The target was an SMI1/KNR4 family protein from Flavobacteriaceae.

Target sequence: MPFPLDMQYIDEAEQELGTRFPASFRNRMAHENGGEVATDDDEWILFPFFDRTDKKRISRTCNHIVLETQKAREWQGFPVEAVAIASNGLGDMLVLLPAEGDNTIWAQQFICGAMKVVKPK

Starting nanobody, numbered sequentially along its chain: QVQLQESGGGLVQAGGSLRLSCAASGITISSANVAWYRQTPGKQRERIAIIYIDGDTDYVDSVKGRFTISRDDAKNTMYLQMNSLIPEDTAVYYCNLLDLTDETVEEFWGRGTQVTVSS

The predicted pose of the binder on its target:
């Protein structure tokens, strides 16, 4: 289990994506880089931030948020500037939209502002 | 140029066994995470087994105890031993390689091999 995560790797991902993650998400991922989360309708597996601290972490975090976001942005209808943060194993993704104007509350989970994107056929 | 080629698929009775192979060329599997995925029509690919670069393995619950992933670095080949097959295992099986050389991640896929489990 990759835990904890050095904040420099979150900063690098933000720089590479050109966005900022919500503080609640950053704090959650710093304590546990990945893992399972639940929403009202689904269970999700969080993509990690790419942690290059050692070979074990590189191996465990290679399916990281930046890579998975780049893949998802090739989907038809994937929201512009959205960041993919989790998968549900059915092909859907949980995404965050850029922080500006992001006041949406998604239940009592620590992933505020996340939304489900259904993978197109 | 990197190529991954699966073999060993086919038709098998429920309760039977198959061994899938995936031969890699143009890349060395010992420096990569190696995994098997499967896909049924109209659904996404699902990773069912992985060997991490440090040798640890992980499986989805639906195949634990029935499937075993392994690799032979000398033959540059990975395997999936599938035992106690059930019709729900019917799918196209893909090998997957994530090259972790130089702290960059590059992903490669095989073309897939069909496994059909009859009741």
């Amino acid at each position: 289990m990759p835990f904890p995560l050095d904040m420099q790797y979150i900063d690098e991902a933000e720089q590479e994506l050109g966005t900022r993650f919500p503080a609640s998400f950053r704090n959650r991922m710093a304590h546990e880089n990945g893992g399972e989360v639940a929403t009202d309708d689904d269970e999700w597996i969080l993509f990690p931030f790419f942690d290059r601290t050692d070979k074990k972490r590189i191996s465990r975090t290679c399916n990281h948020i930046v890579l998975e976001t780049q893949k998802a942005r090739e989907w038809q209808g994937f929201p512009v500037e959205a960041v993919a943060i989790a998968s549900n194993g059915l092909g859907d993704m949980l995404v965050l939209l850029p922080a500006e104007g992001d006041n949406t509350i998604w239940a009592q989970q620590f992933i505020c502002g996340a939304m489900k994107v259904v993978k197109p056929k | 140029q990197v190529q991954l080629q699966e073999s060993g698929g086919g038709l098998v009775q429920a309760g039977g066994s198959l061994r899938l192979s995936c031969a890699a060329s143009g890349i060395t599997i010992s420096s990569a995470n190696v995994a098997w995925y499967r896909q049924t029509p109209g659904k996404q690919r699902e990773r069912i087994a992985i060997i991490y670069i440090d040798g640890d393995t992980d499986y989805v619950d639906s195949v634990k105890g029935r499937f075993t992933i392994s690799r032979d670095d000398a033959k540059n080949t990975m395997y999936l031993q599938m035992n106690s097959l059930i019709p729900e295992d019917t799918a196209v099986y893909y090998c997957n390689l994530l090259d972790l050389t130089d702290e960059t991640v590059e992903e490669f896929w095989g073309r897939g091999t069909q496994v059909t489990v009859s009741s």

All structures and outcomes here were computed, with each swap judged by how a structure prediction model rated the interface.

## Variant 1

The binder swaps N33->F/Y52->F changed two neighbors of the target's S59. N33, in CDR1, had hydrogen-bonded to that serine and its backbone, while Y52, in CDR2, had rested against S59 and R60. Predicted affinity decreased sharply, and the model could not place the binder reliably. Phenylalanine cannot reproduce asparagine's hydrogen bonds, a possible cause, although the lost tyrosine hydroxyl may also have mattered.

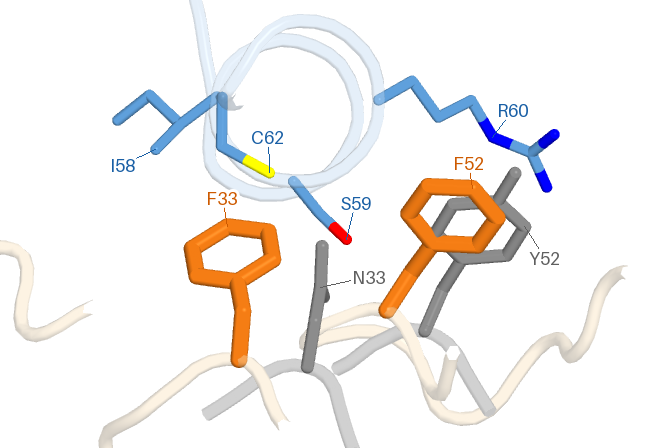
N33->F/Y52->F beside target I58, S59, R60 and C62, with old side chains gray, new ones orange and target residues blue. Each close-up shows one of several predicted models, with close polar atoms joined by dashes; the text goes by what most predictions agree on, which may be fewer bonds.

## Variant 2

In CDR3, V105->K/E107->P replaced a valine touching the target's F50 and C62 and a glutamate paired with its K71. This variant scored below the starting design, with no dependable binding geometry. Putting a charge on a nonpolar contact and removing a salt bridge could each have been costly.

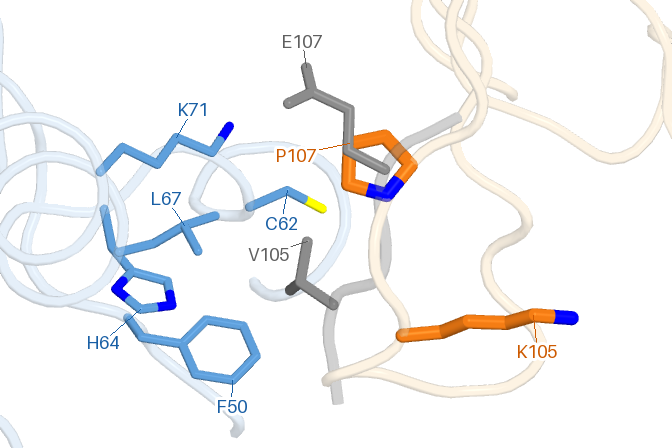
V105->K/E107->P near target F50, C62, L67 and K71.

## Variant 3

N33->F/V105->T removed the binder's side-chain hydrogen bonds to target S59 and made its contact with F50 and C62 more polar. The pair was predicted to be very harmful, leaving the complex uncertain. Its shared swap with variant 1 cast suspicion on F33, though neither variant tested it alone.

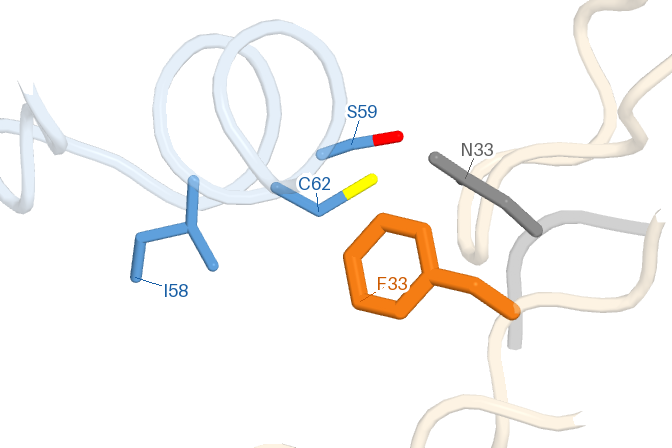
N33->F beside target I58, S59 and C62.

## Variant 4

N33->M/L100->I altered the same asparagine and a CDR3 leucine that lay against the target's I58, S59 and C62. Predicted binding diminished, and no convincing arrangement emerged. Methionine lacks the asparagine's amide, and isoleucine branches closer to the backbone than leucine, so either might have fitted poorly.

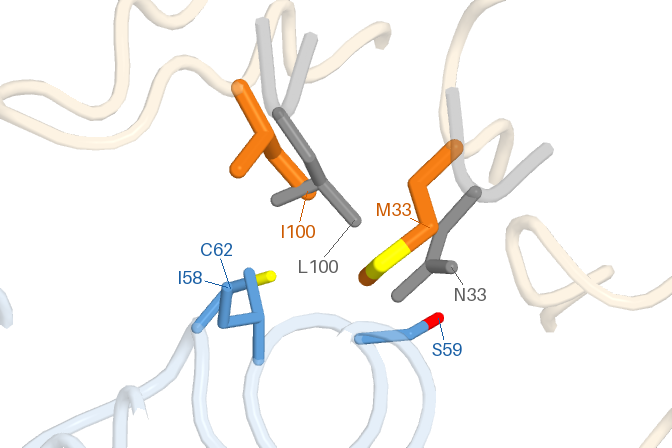
N33->M/L100->I near target I58, S59 and C62.

## Variant 5

N33->G/I53->A trimmed two binder residues at target S59, including a CDR2 isoleucine that had touched it and formed a backbone hydrogen bond to it. The variant scored far below the starting design, and its placement was unreliable. The smaller residues probably left the serine with too few partners.

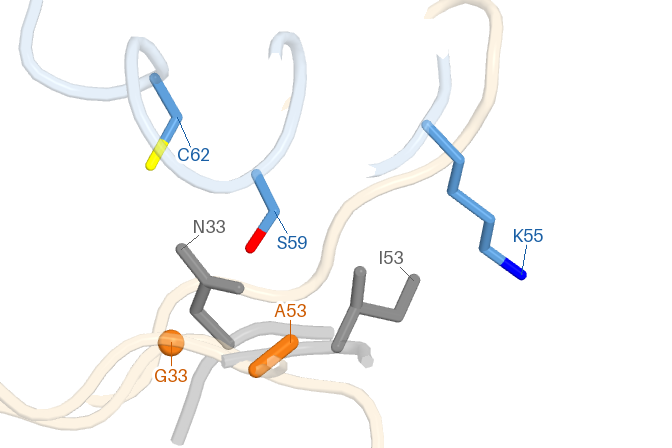
N33->G/I53->A near target K55, S59 and C62.

## Variant 6

D56->W/L98->R replaced a CDR2 aspartate that formed a salt bridge with target R60 and a CDR3 leucine that touched target C62. Predicted affinity increased, and this became the running best.

W56 lay against R60, while R98 touched and hydrogen-bonded to the target's N63, despite approaching the like-charged K71. Binder D54 also gained contact with target K56, and binder L100 a backbone hydrogen bond to target K55. An aromatic face suits arginine's flat, charged end, and D54 still supplied a salt bridge to R60, which may explain why D56 was dispensable. The two swaps could not be credited separately.

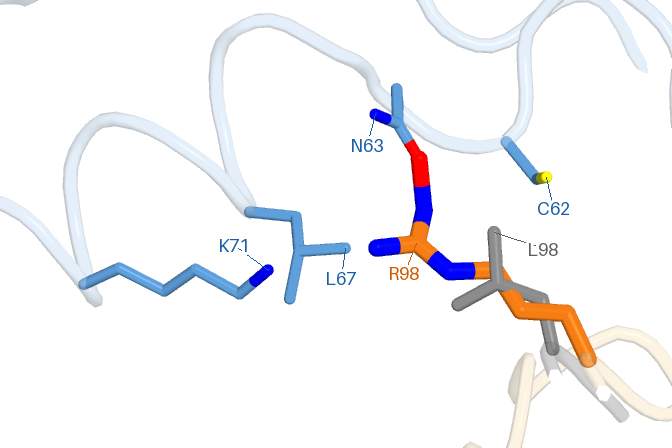
L98->R near target C62, N63, L67 and K71.

## Variant 7

I53->Y/D54->E enlarged adjacent CDR2 residues. The isoleucine had contacted target K55 and S59, and the aspartate had touched K56 and paired with R60. The combination was predicted to diminish binding greatly, and the model found no trustworthy complex. Glutamate keeps the charge but reaches farther, which might have upset the salt bridge, though the larger pair could also have crowded the loop.

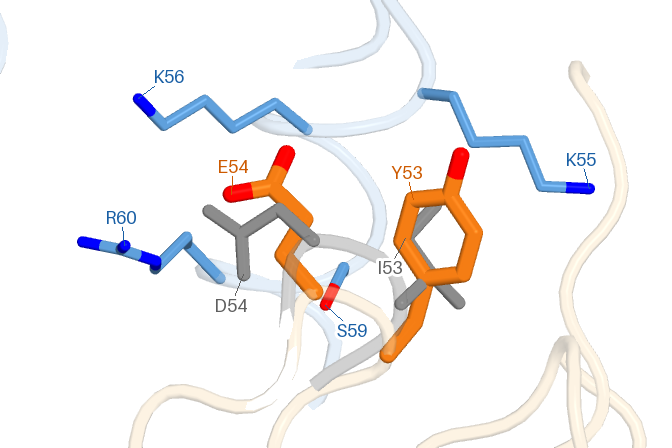
I53->Y/D54->E beside target K55, K56, S59 and R60.

## Variant 8

W56->D/L100->R restored the binder's original aspartate in place of the tryptophan on target R60, and replaced the leucine beside K55, S59 and C62. This scored far below the running best, without a credible docking. Since the starting design had tolerated D56, suspicion fell on R100, which would bring positive charge toward an already basic target helix.

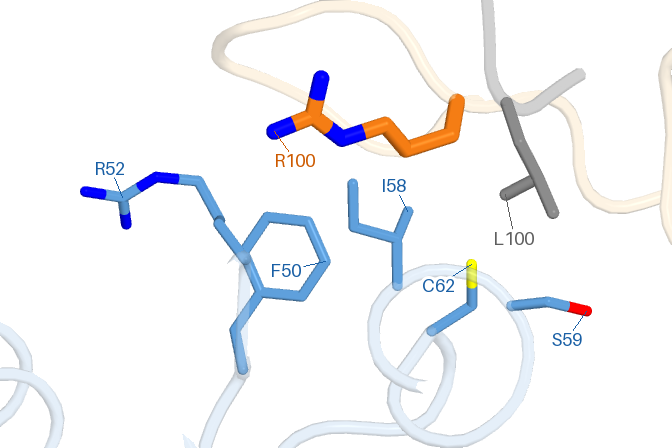
L100->R near target F50, R52, I58, S59 and C62.

## Variant 9

N33->T/I53->T put threonines in place of the binder's hydrogen-bonding asparagine at target S59 and its isoleucine against K55 and S59. Predicted affinity fell steeply, and the binder's position was unresolved. Threonine can hydrogen-bond, but it may have lacked asparagine's reach, while offering less nonpolar surface than isoleucine.

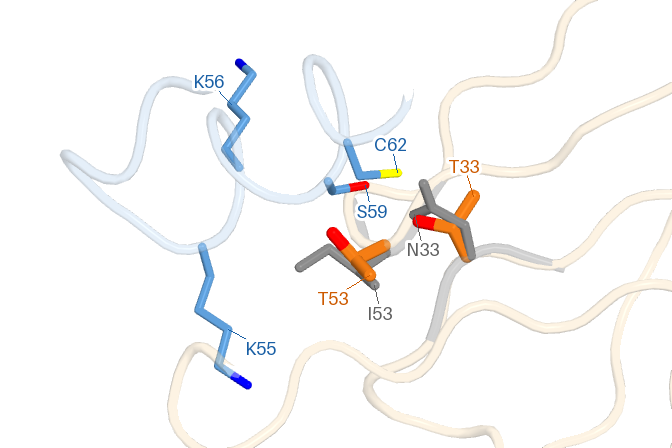
N33->T/I53->T laid onto the earlier design's pose, near target K55, K56, S59 and C62.

## Variant 10

S31->D/E106->P changed a CDR1 serine and a CDR3 glutamate, neither in steady contact with the target. The pair was predicted to be helpful and was carried forward as the running best.

Neither new residue made a lasting contact either. Elsewhere, binder R98 and framework E46 gained hydrogen bonds to the backbones of target C62 and L90, respectively. R98 no longer sat close to target K71, and binder L100 lost its bond to K55. Proline may have stiffened CDR3, and aspartate may have complemented the basic helix, but direct contacts did not explain the gain.

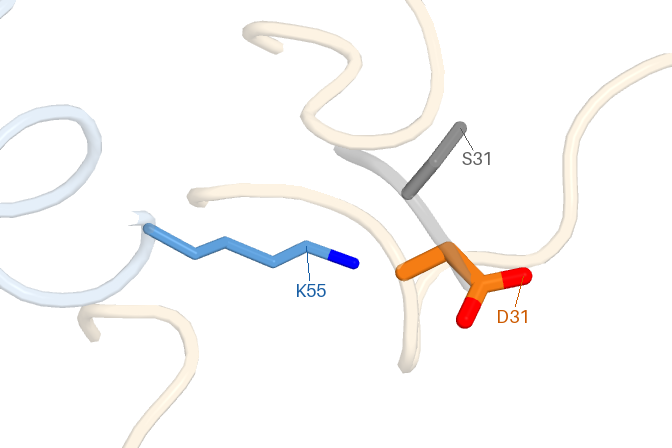
S31->D with target K55.

## Variant 11

I53->S/L100->W shrank the binder's contact with target K55 and S59 and enlarged its contact with I58 and S59. Predicted affinity decreased.

S53 kept only the backbone hydrogen bond to S59, while W100 spread across target K55, I58, S59 and C62. The binder shifted, and its N33 no longer rested on S59. Binder R98 gained a salt bridge with target E68 but returned near K71. The tryptophan's bulk may have displaced the binder, or the serine may have offered too little support.

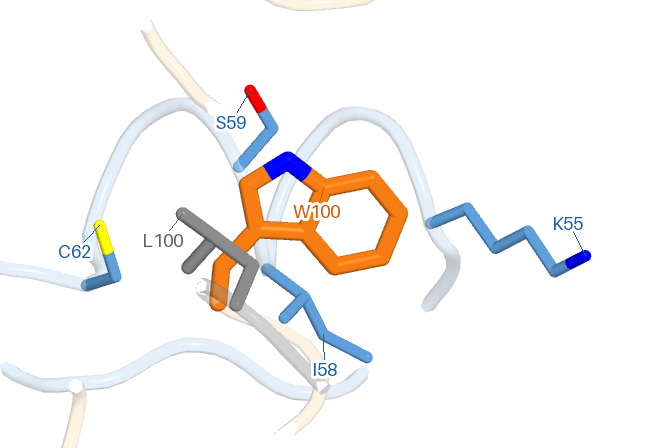
L100->W near target K55, I58, S59 and C62, with the old binder laid onto the new pose.

## Variant 12

I53->G/L100->I revisited the same binder residues, which flanked target S59 and touched K55 and I58, respectively. The swaps were predicted to be harmful.

G53 retained the backbone hydrogen bond but lost the side-chain contacts, and I100 touched K55 and S59. The hydrogen bonds from binder E46 and R98 to the target backbone disappeared. Together with variant 11, this suggested that position 53 contributed more than its backbone, although L100 had changed both times.

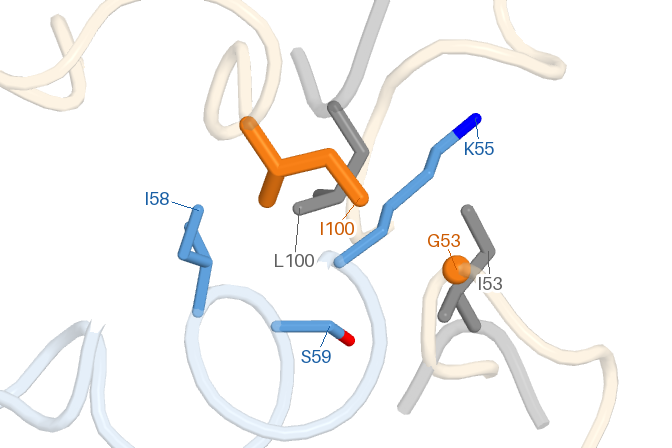
I53->G/L100->I beside target K55, I58 and S59.

## Variant 13

Y52->W/R98->K exchanged the binder's tyrosine on target S59 and R60, and its arginine bonded to the C62 backbone, for chemical relatives. Even so, the variant scored far below the running best.

W52 kept the same neighbors, but K98 only grazed C62 and N63. The binder shifted, and its framework lost contacts with target W75, G89 and L90. Lysine lacks arginine's broad, flat end and may have held the target loop poorly, while the larger ring could have driven the shift.

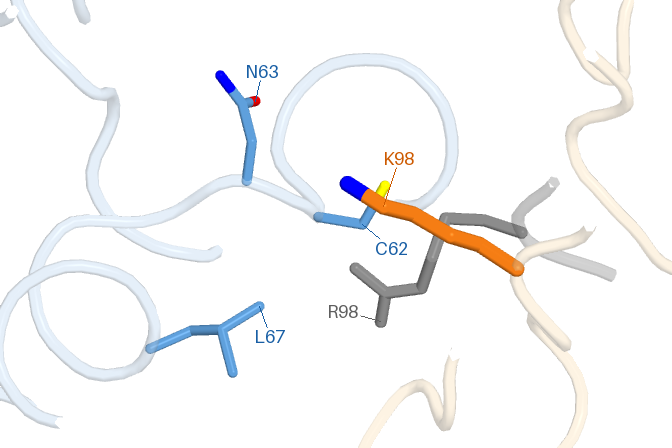
R98->K near target C62, N63 and L67.

## Variant 14

In CDR2, I53->Y/G55->D replaced the isoleucine against target K55 and S59 and a glycine with no steady contact. These swaps were predicted to boost binding, giving a new running best.

Y53 lay across target K55, K56 and S59, and binder D31 gained a salt bridge with K55. Binder D55 made no steady contact, and D54 lost its interactions with target K56. The ring probably suited the lysines' long hydrocarbon stems, while the added acid may have complemented their charge. Because Y53 was accommodated here, E54 became the likelier problem in variant 7.

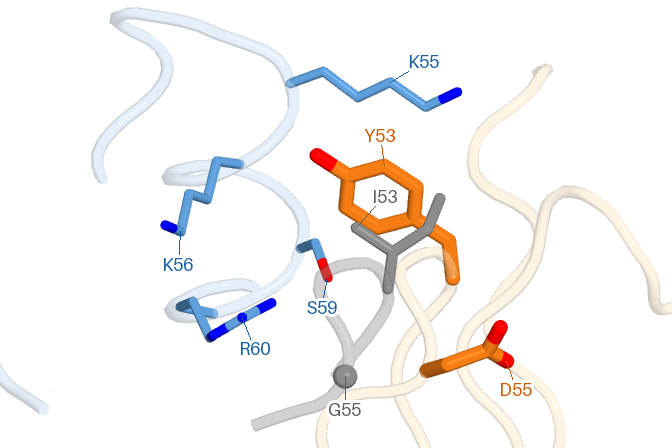
I53->Y/G55->D beside target K55, K56, S59 and R60.

## Variant 15

Y53->F/R98->H removed the hydroxyl from the binder's ring on target K55, K56 and S59 and replaced the arginine bonded to C62. The pair was predicted to be harmless, scoring about level with the running best, which was retained.

F53 kept all the tyrosine's neighbors, and H98 touched C62 without the hydrogen bond. Binder Q44 gained a hydrogen bond to target W75. The ring at 53 apparently mattered more than its hydroxyl, and the bond from 98 seemed replaceable.

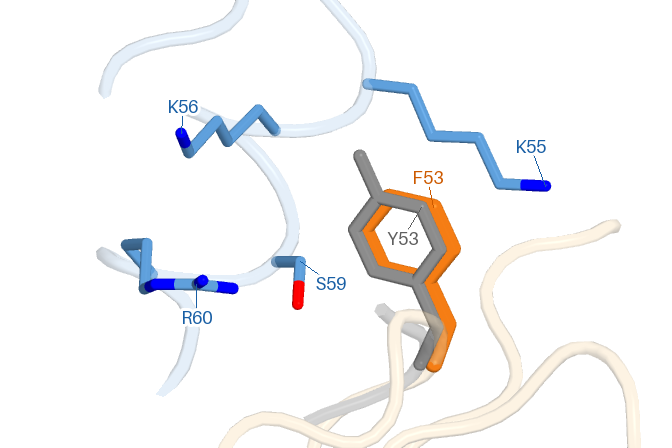
Y53->F beside target K55, K56, S59 and R60.

## Variant 16

Y52->S/R98->W removed the binder's ring from target S59 and R60 and put a bulky one in place of the arginine at C62. Predicted affinity dropped a long way.

The binder adopted a different orientation, with S52 touching target C62 and W98 contacting K55, I58 and S59, partly through hydrogen bonds. Losing the tyrosine's support or accommodating the tryptophan may have made the earlier fit untenable.

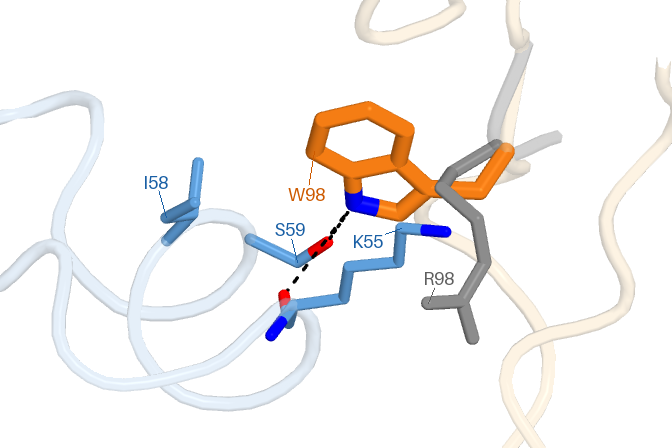
R98->W near target K55, I58 and S59, with the old binder laid onto the new pose.

## Variant 17

W56->M/R98->D replaced the binder's tryptophan on target R60 and reversed the charge beside C62. The result scored far below the running best, with no reliable structure for the complex. Methionine offers no aromatic face, and aspartate may have been too short and strongly hydrated to sit against the cysteine.

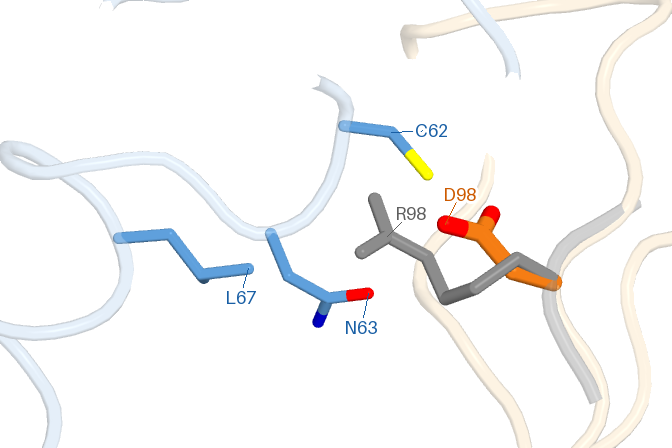
R98->D laid onto the earlier design's pose, near target C62, N63 and L67.

## Variant 18

Y52->R/R98->V changed the binder's tyrosine against target S59 and R60 and its arginine at C62. The swaps were predicted to be very harmful.

V98 still touched C62, but R52 placed its positive charge against target R60. The binder shifted, and its D54 lost the salt bridge to R60. Repulsion between the arginines was a likely contributor, though the valine's effect was not isolated.

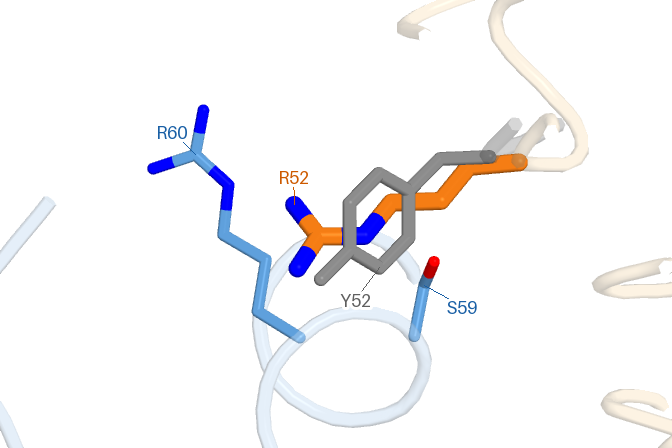
Y52->R beside target S59 and R60.

## The resulting design

Variant 14 was the best overall. It carried S31->D/I53->Y/G55->D/D56->W/L98->R/E106->P and scored far above the start, with a confidently predicted interface.

Final sequence: QVQLQESGGGLVQAGGSLRLSCAASGITISDANVAWYRQTPGKQRERIAIIYYDDWTDYVDSVKGRFTISRDDAKNTMYLQMNSLIPEDTAVYYCNLRDLTDETVPEFWGRGTQVTVSS

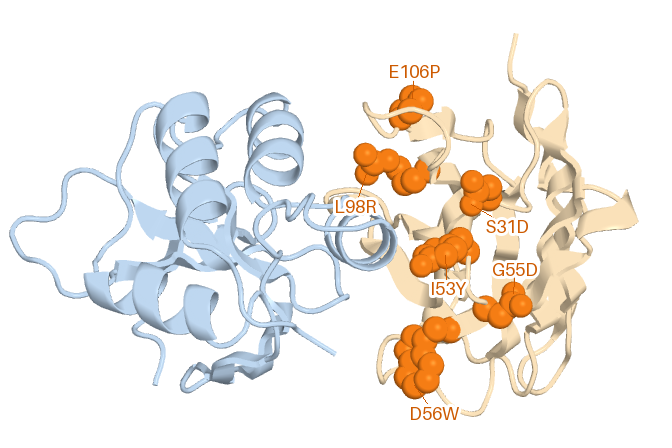
The whole final complex, with the target pale blue, the binder pale orange and side chains differing from the start as orange spheres.

The predictions favored a binder that surrounded S59 and complemented the basic K55, K56 and R60 on the same target helix. On the binder, this meant asparagine at 33 for hydrogen bonding, tyrosine at 52, tyrosine or phenylalanine at 53, tryptophan at 56 against R60, and aspartates at 31 and 54 for salt bridges. In CDR3, they favored arginine or histidine at 98 against target C62, medium-sized nonpolar residues at 100 and 105, and glutamate at 107 opposite target K71. Framework K43, Q44 and E46 added contacts around the target's G89 to M93 and W75, but were never varied.

Because swaps came in pairs, these preferences remained inferences. The predictions argued against replacing binder N33, Y52 or L100, shrinking position 53, lengthening D54, placing an acid or a very bulky ring at 98, or bringing positive charge against the target's basic helix.